Scientist: The target is a bacterial NAD(P)-dependent dehydrogenase of the short-chain alcohol dehydrogenase family.

Target sequence: MVASTMDTYGRLDVAFNNAGIEATGGQLADVDPDIWDRTLKVDLTGVFYSMKAEIPAMLKNGGGSIINTSSAAGILAVANMASYVAAKHGVVGLTKAAALEYSNRGIRINAVLPGLIETPMVKETAANDPKLVETLIAMHPIGRFGQPSEIGSAVLFLASDKASYITGHSMMVDGGLSIH

Starting nanobody sequence: QVQLVESGGGLVQTGGSLRLSCAASGRTSSASLMGWFRQAPGKEREFVSSILWYGGRTFYANSVKGRFTISRDNAKNTVYLQMNSLKAEDTAVYYCAAIENLFLGGFLSNATMYWGQGTQVTVSS

Computed backbone of the complex, before any changes:
């Protein structure tokens, strides 16, 4: 579910909570309650459980950095994805709440909000329906999807001492998708 | 299923204007994005413009930005492309397209793209 990046940043000084499942489509009134519950459990409640375990460990070590994965859907709405949108907005809210409570005790808590990222699944879609992908690319001012390594770079920055004054932040890593 | 019917193509002189329409029928409530592609003779079909069905955000290819305007009329389930300051290189078959189940959060497994039959636009000097 969520992985801690211990080898890169030492003991439990850094945690990267990266959880997500596919949300099924449909308008809100037609969403299957079991799909709703599953989406919230994985995409939102999973982040809560990870932080619940990570924060006490970091307090014992004198601080740390937590990076939660939300999405561009954590600040935008998308039709036919209500459970996913709700969960990702909730991750932003949890990040802010935890940052308020623990930042003065040396734990910075931030969220990264990816846009469309070129995963193996996206590459397969591009091979099968290149015009769909071209249409989606046109939504991004930067003119392309992001690479997984570009999300990784943002996470490494937020984890590092170079982000020492950054806490409670929702960092968009979306090629400009959300600004227009 | 979504069915798309274009209209409004024709012959126009350089510098002129033309308005394309794309009427959608069927399950339009599940469409997330609609737009236009074009295909000139001997070339690949290329993106022109799109509009989010909900919220109305618009997107344009660099080659048409400032000259073309996409809009929609929810009551008629219709998307329009207003084409101004037409150039010879705008000559193409223009295709309406729709995407159902757009997923901006990362996964595209449920997205489906539908196409109209196309309408010819010819810009003559």
């Amino acid at each position: 579910m969520v992985a801690s990046t211990m080898d890169t940043y030492g003991r439990l000084d850094v945690a990267f909570n990266n959880a997500g499942i596919e949300a099924t489509g449909g308008q809100l009134a037609d969403v299957d309650p079991d799909i709703w519950d599953r989406t919230l459990k994985v995409d939102l409640t999973g982040v809560f459980y990870s932080m619940k375990a990570e924060i006490p460990a970091m307090l014992k070590n004198g601080g740390g950095s937590i990076i939660n994965t939300s999405s561009a859907a954590g600040i935008l709405a998308v039709a036919n994805m209500a459970s996913y949108v709700a969960a990702k907005h909730g991750v932003v809210g949890l990040t802010k709440a935890a940052a308020l409570e623990y930042s003065n005790r040396g734990i910075r808590i931030n969220a990264v909000l990816p846009g469309l990222i070129e995963t193996p699944m996206v590459k397969e879609t591009a091979a099968n329906d290149p015009k769909l992908v071209e249409t989606l690319i046109a939504m991004h001012p930067i003119g392309r999807f992001g690479q997984p390594s570009e999300i990784g770079s943002a996470v490494l920055f937020l984890a590092s001492d170079k982000a020492s004054y950054i806490t409670g932040h929702s960092m968009m890593v979306d090629g400009g998708l959300s600004i227009h | 299923q979504v069915q798309l019917v274009e209209s409004g193509g024709g012959l126009v002189q350089t510098g002129g204007s033309l308005r394309l329409s794309c009427a959608a029928s069927g399950r339009t409530s599940s469409a997330s994005l609609m737009g236009w592609f074009r295909q000139a003779p001997g070339k690949e079909r290329e993106f022109v413009s799109s509009i989010l069905w909900y919220g109305g955000r618009t997107f344009y290819a660099n080659s048409v930005k400032g000259r073309f305007t996409i809009s929609r009329d929810n009551a008629k389930n219709t998307v329009y492309l207003q084409m101004n300051s037409l150039k010879a290189e705008d000559t193409a078959v223009y295709y309406c397209a729709a995407i159902e189940n757009l997923f901006l959060g990362g996964f595209l497994s449920n997205a489906t793209m539908y196409w109209g039959q196309g309408t010819q636009v010819t810009v003559s000097s």

Every structure and every verdict on binding here comes from computation; none has been measured at the bench.

The first variant combines I99Q, L108G and N110S, all in CDR3, with residues numbered straight along each chain. In the parent sequence, Ile99 rests against the target's Leu132 and Thr135, Leu108 against Val122, Thr125 and Leu136, and Asn110 hydrogen-bonds to Glu22. What happens?

Colleague: Predicted binding is far weaker, so the parent sequence stays. The model no longer places these residues reliably, leaving no new contacts to read. Two greasy side chains disappear from a largely hydrophobic helical surface, which probably hurts, but the three replacements can't be separated.

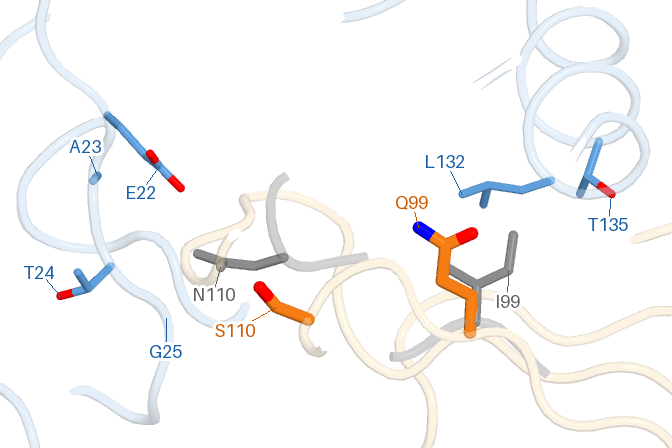
I99Q and N110S laid onto the earlier design's pose, near target residues Glu22, Leu132 and Thr135, with the old side chains gray, the new ones orange and the target blue. Each close-up shows one of several predicted models, with close polar atoms joined by dashes; the discussion ignores those that don't recur across predictions.

Scientist: Next, R57G in CDR2 with F103Y in CDR3. The Arg57 side chain hydrogen-bonds to the backbone of Leu177 and His180 on target loops and lies against His180. Phe103 sits on Ala23, Met81 and Tyr84.

Colleague: Predicted binding is about the same, and the parent sequence is kept. Gly57 has no lasting contact, while Tyr103 now meets Thr24 and Met81. Tyrosine keeps the aromatic ring, which may explain why position 103 still engages the target. Whether it offsets the loss of Arg57, or that loss simply costs little, is unresolved.

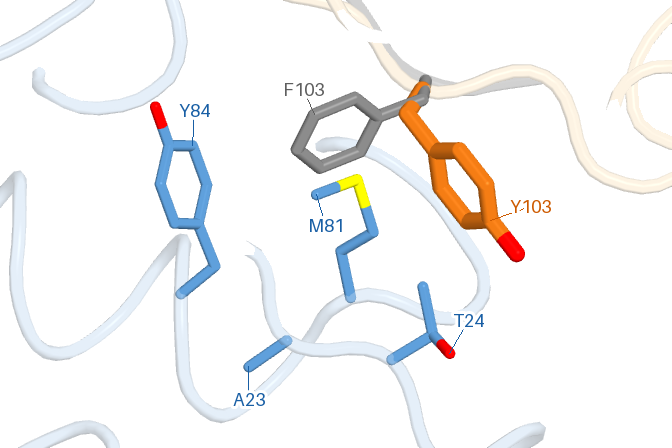
F103Y beside target residues Ala23, Thr24, Met81 and Tyr84.

Scientist: Now two more CDR3 replacements, L104G and M113D. Leu104 touches Val78 on a target loop; Met113 covers Lys131 and Leu132.

Colleague: This variant has far weaker predicted binding and isn't carried forward. Its interface can't be read with any confidence. Aspartate gives up methionine's hydrophobic surface next to Leu132, a plausible cost, though L104G may matter as much.

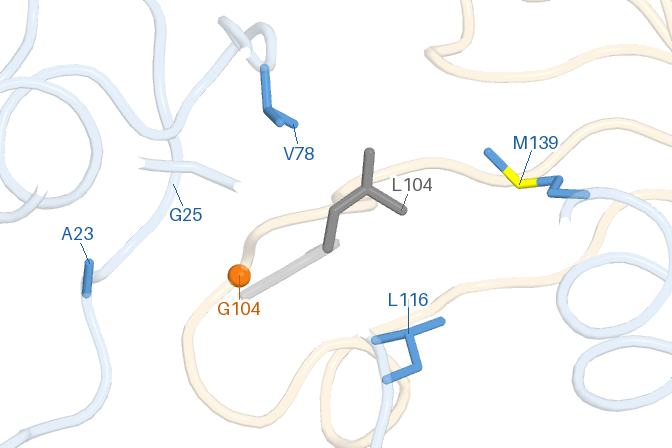
L104G laid onto the earlier design's pose, near target residues Ala23, Gly25, Val78, Leu116 and Met139.

Scientist: What about L33F, T58P, L104G and M113Q together? Leu33, in CDR1, contacts Thr135. Thr58, in CDR2, has no lasting contact. Leu104 and Met113 still touch Val78 and the Lys131-Leu132 patch.

Colleague: Again, far weaker predicted binding, and the parent sequence stands. No dependable contacts emerge for the new residues. Glutamine is more polar than methionine, so position 113 once more loses hydrophobic character; with four replacements at once, that is only one candidate.

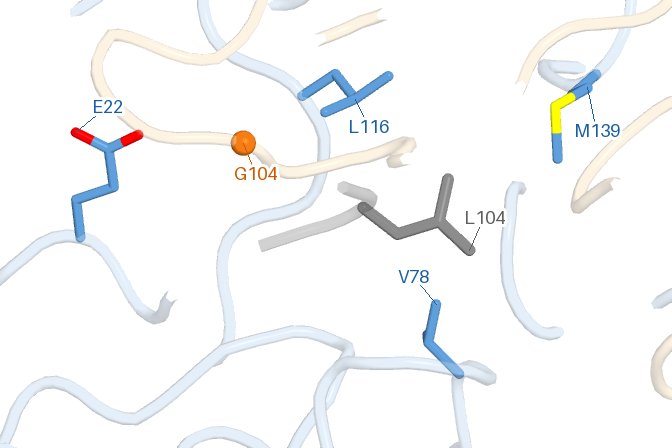
L104G laid onto the earlier design's pose, with target residues Glu22, Val78, Leu116 and Met139.

Scientist: L104M comes with N110P. Leu104 contacts Val78, and Asn110 hydrogen-bonds to Glu22.

Colleague: The parent sequence holds its place, because predicted binding is far weaker. The new arrangement is too uncertain to describe. Proline has no polar side chain to stand in for asparagine near Glu22, which may contribute. Methionine is still hydrophobic, so greasiness alone doesn't settle what position 104 needs.

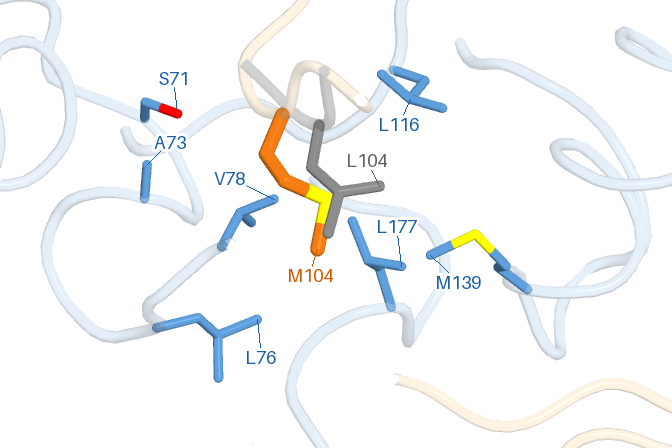
L104M among target residues Ser71, Ala73, Leu76, Val78, Leu116, Met139 and Leu177.

Scientist: And L33F with L104Q? That replaces the Leu33 that meets Thr135 and the Leu104 that meets Val78.

Colleague: Far weaker predicted binding, with no trustworthy placement of either new side chain. The parent sequence remains. Phenylalanine is larger than leucine and may crowd position 33, but both variants carrying L33F also change Leu104, so the evidence doesn't isolate it.

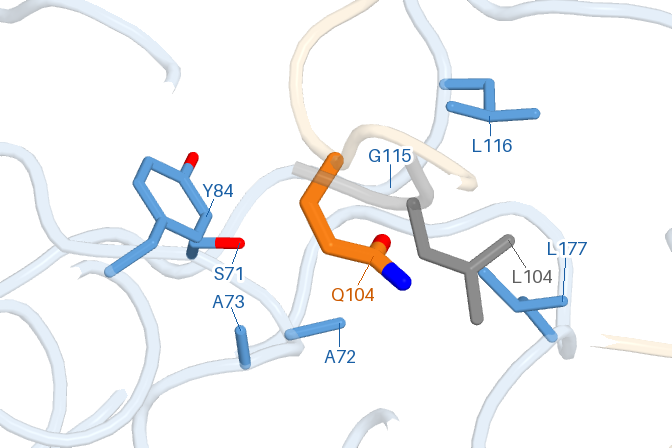
L104Q among target residues Ser71, Ala72, Ala73, Tyr84, Gly115, Leu116 and Leu177.

Scientist: The next variant has Y54L in CDR2 and L108I in CDR3. Tyr54 lies on Ala79, in a target loop, and Leu108 fills the patch formed by Val122, Thr125 and Leu136.

Colleague: Predicted binding is weaker, though the drop is smaller than in most of the variants so far, and the parent sequence is retained. The new contacts are unclear. Leucine lacks tyrosine's ring and hydroxyl, which might matter beside Ala79. Isoleucine is a close match for leucine, but this pair can't clear or blame either change.

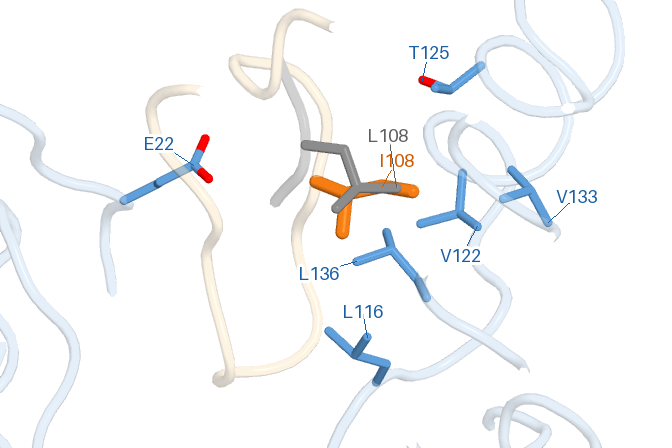
L108I beside target residues Glu22, Leu116, Val122, Thr125, Val133 and Leu136.

Scientist: S50D and G105Y touch places where the parent makes only light contact: Ser50, in CDR2, with Thr135, and Gly105, in CDR3, with Ser71 and Tyr84.

Colleague: Light contact doesn't mean free choice here. Predicted binding is far weaker, the pose is unreliable, and the parent sequence goes on unchanged. Tyrosine is much bulkier than glycine and may not fit at 105, while S50D adds a charge; which one does the damage is unknown.

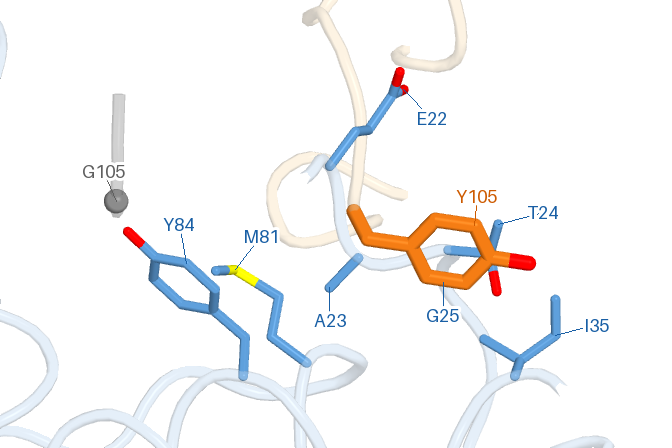
G105Y laid onto the earlier design's pose, near target residues Glu22, Ala23, Thr24, Gly25, Ile35, Met81 and Tyr84.

Scientist: L108I returns, this time with L104R. The old Leu108 contacts Val122, Thr125 and Leu136; the old Leu104 contacts Val78.

Colleague: Predicted binding is stronger, so this variant becomes the parent sequence. Ile108 keeps all three of leucine's contacts, as its similar hydrophobicity would suggest. Arg104 has no lasting contact of its own, but the pose shifts and Phe103 now reaches Val78 and Leu116. The contacts don't show which replacement drives the gain.

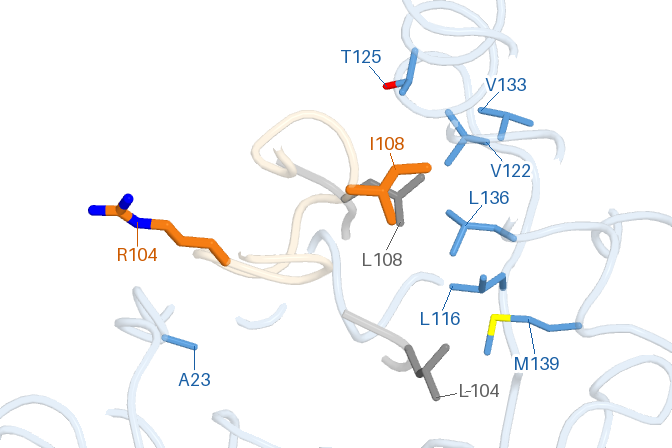
L108I and L104R among target residues Ala23, Leu116, Val122, Thr125, Val133, Leu136 and Met139.

Scientist: From that new parent, S30G in CDR1 is paired with F59D in CDR2. Ser30 grazes Asn80. Phe59 now covers Ala138, Met139 and His180.

Colleague: Far weaker predicted binding; the parent sequence survives. No clear contacts replace the old ones. A charged aspartate is a poor match for Ala138 and Met139, so F59D is the likelier problem, though S30G is never tested alone.

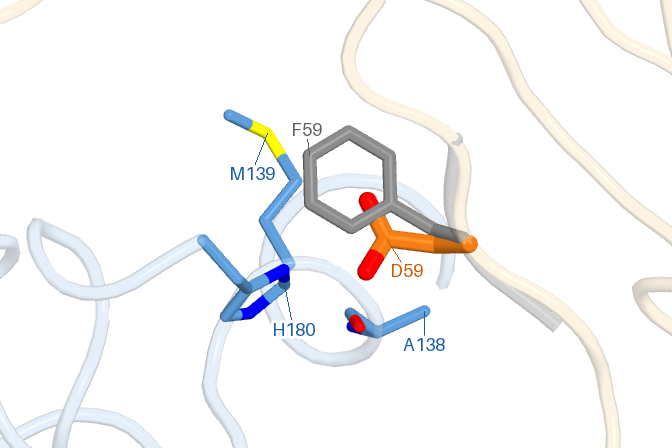
F59D beside target residues Ala138, Met139 and His180.

Scientist: Here are four at once: F59M, G105K, G106I and F107H. Phe59 has the contacts just described. Gly105 lightly meets Ile21, Glu22 and Ala23, Gly106 lightly meets Phe16 and Asn17, and Phe107 sits on Asn17 and Met121.

Colleague: The parent sequence is kept, since predicted binding is far weaker and the new side chains have no dependable positions. Lysine and isoleucine are both much larger than the glycines they replace, so crowding in CDR3 is possible. Four simultaneous changes allow nothing firmer.

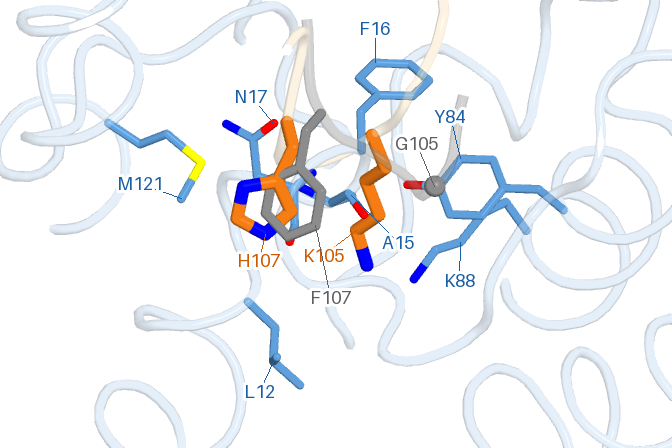
G105K and F107H laid onto the earlier design's pose, near target residues Leu12, Ala15, Phe16, Asn17, Tyr84, Lys88 and Met121.

Scientist: Now S29D, L52I and I108V, one in each CDR. Ser29 and Leu52 have only slight contact, with Gln27 and Met139 respectively. Ile108 fills the Val122, Thr125 and Leu136 patch.

Colleague: Predicted binding is far weaker, and the parent sequence stays. The interface can't be resolved. Valine is smaller than isoleucine and may underfill that patch, but S29D also introduces a charge, so the cause remains shared.

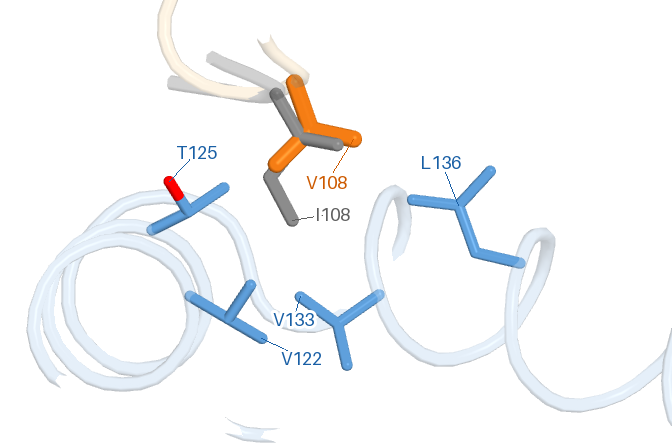
I108V beside target residues Val122, Thr125, Val133 and Leu136.

Scientist: A31I, F59Y and G105D form the next variant. Ala31, in CDR1, brushes Asn80; Phe59 covers Ala138, Met139 and His180; Gly105 lightly meets Ile21, Glu22 and Ala23.

Colleague: This one has stronger predicted binding and becomes the parent sequence. Tyr59 keeps every contact of Phe59, and the Asp105 side chain hydrogen-bonds to the backbone of Gly25. Ile31 finds no lasting partner. The new hydrogen bond is a reasonable explanation, but not an isolated one.

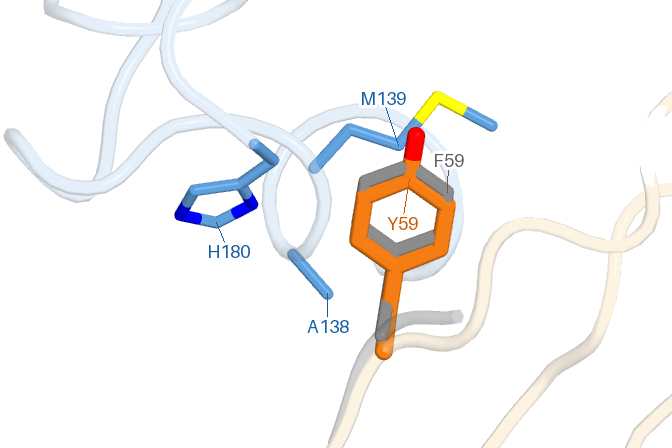
F59Y beside target residues Ala138, Met139 and His180.

Scientist: Then L52F, Y54F, Y59M and I108V. Leu52 skims Met139. Tyr54 now hydrogen-bonds to Gln27 as well as resting on Ala79. Tyr59 and Ile108 hold their hydrophobic patches.

Colleague: Predicted binding is far weaker, with no readable new interface, so the parent sequence is unchanged. Phenylalanine lacks the hydroxyl of Tyr54, which could cost the Gln27 bond. Y59M and I108V are also suspects, each having appeared in an earlier variant that lost ground.

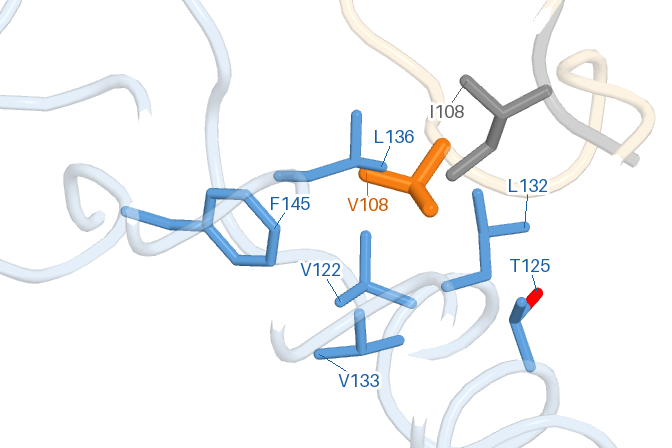
I108V beside target residues Val122, Thr125, Leu132, Val133, Leu136 and Phe145.

Scientist: Consider Y59F, R104T, I108L and S109K. Tyr59 covers Ala138, Met139 and His180; Arg104 now lies on Gly26; Ile108 fills its usual patch; Ser109 lightly meets Met121 and Thr125.

Colleague: Predicted binding is stronger, and this variant becomes the parent sequence. Phe59 keeps Met139 and His180, and Leu108 keeps Val122 and Thr125. At Thr104, the backbone hydrogen-bonds to Thr24 and to the backbone of Gly25, while the residue also contacts Gly26 and Asn80. Leu102's backbone gains a bond to Asn80. Lys109 only grazes Met121. The added hydrogen bonds plausibly help, but no single replacement earns the credit.

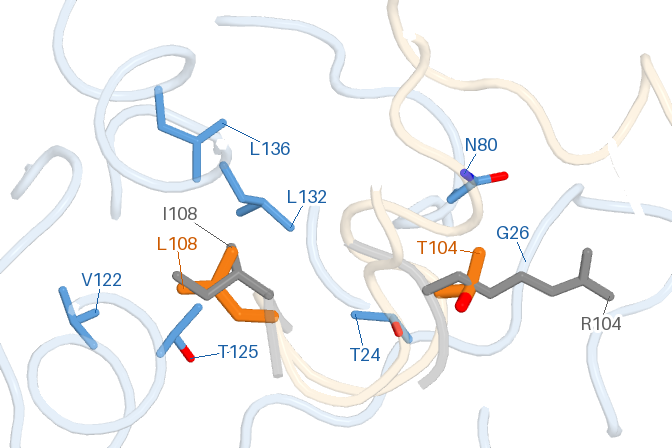
I108L and R104T among target residues Thr24, Gly26, Asn80, Val122, Thr125, Leu132 and Leu136.

Scientist: So which sequence is best overall, and how does it differ from the start?

Colleague: It is that variant, with far stronger predicted binding than the starting nanobody. Positions 59 and 108 have returned to their original Phe and Leu, so the net changes are A31I, L104T, G105D and S109K.

Best predicted sequence: QVQLVESGGGLVQTGGSLRLSCAASGRTSSISLMGWFRQAPGKEREFVSSILWYGGRTFYANSVKGRFTISRDNAKNTVYLQMNSLKAEDTAVYYCAAIENLFTDGFLKNATMYWGQGTQVTVSS

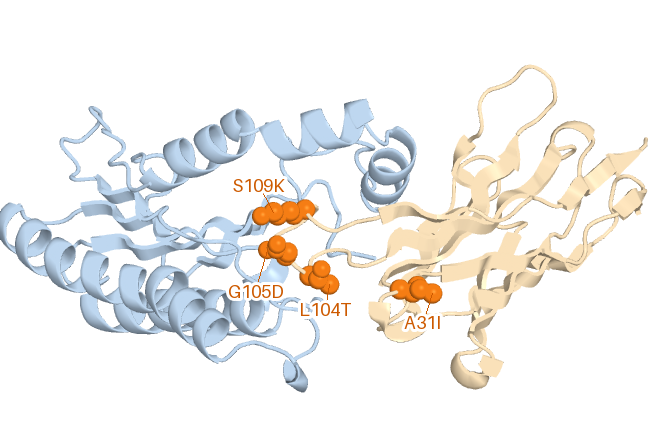
The whole final complex, with the target pale blue, the binder pale orange, and side chains that differ from the start shown as orange spheres.

Scientist: What does this target want from a binder?

Colleague: The predictions favor a hydrophobic core against the target's helices. Leu108 or Ile108 suits Val122 and Thr125; glycine and valine there appear only in losing variants. Phe or Tyr at 59 suits Met139 and His180, whereas Asp and Met fare badly in combination. Ile99, Leu33 and Met113 also belong to this surface, and every replacement tried at them sits in a losing group.

Around the target's loops, polar contacts matter more. Tyr54 is worth keeping for Ala79 and Gln27. Position 105 accepts a compact aspartate in a winning variant, while Tyr and Lys occur in losing ones. In the final model, Asp105 bonds to Thr24 through its backbone. Position 104 resists a simple rule: Arg and Thr appear in gains, Gly, Met and Gln in losses, so its neighbors probably matter.

Phe103 looks useful but tolerates tyrosine, at least alongside R57G. The predictions advise against putting charge on the Met139 patch, shrinking residue 108, or crowding the CDR3 glycines. Because nearly all these lessons come from combined replacements, single changes would be the clearest way to test them.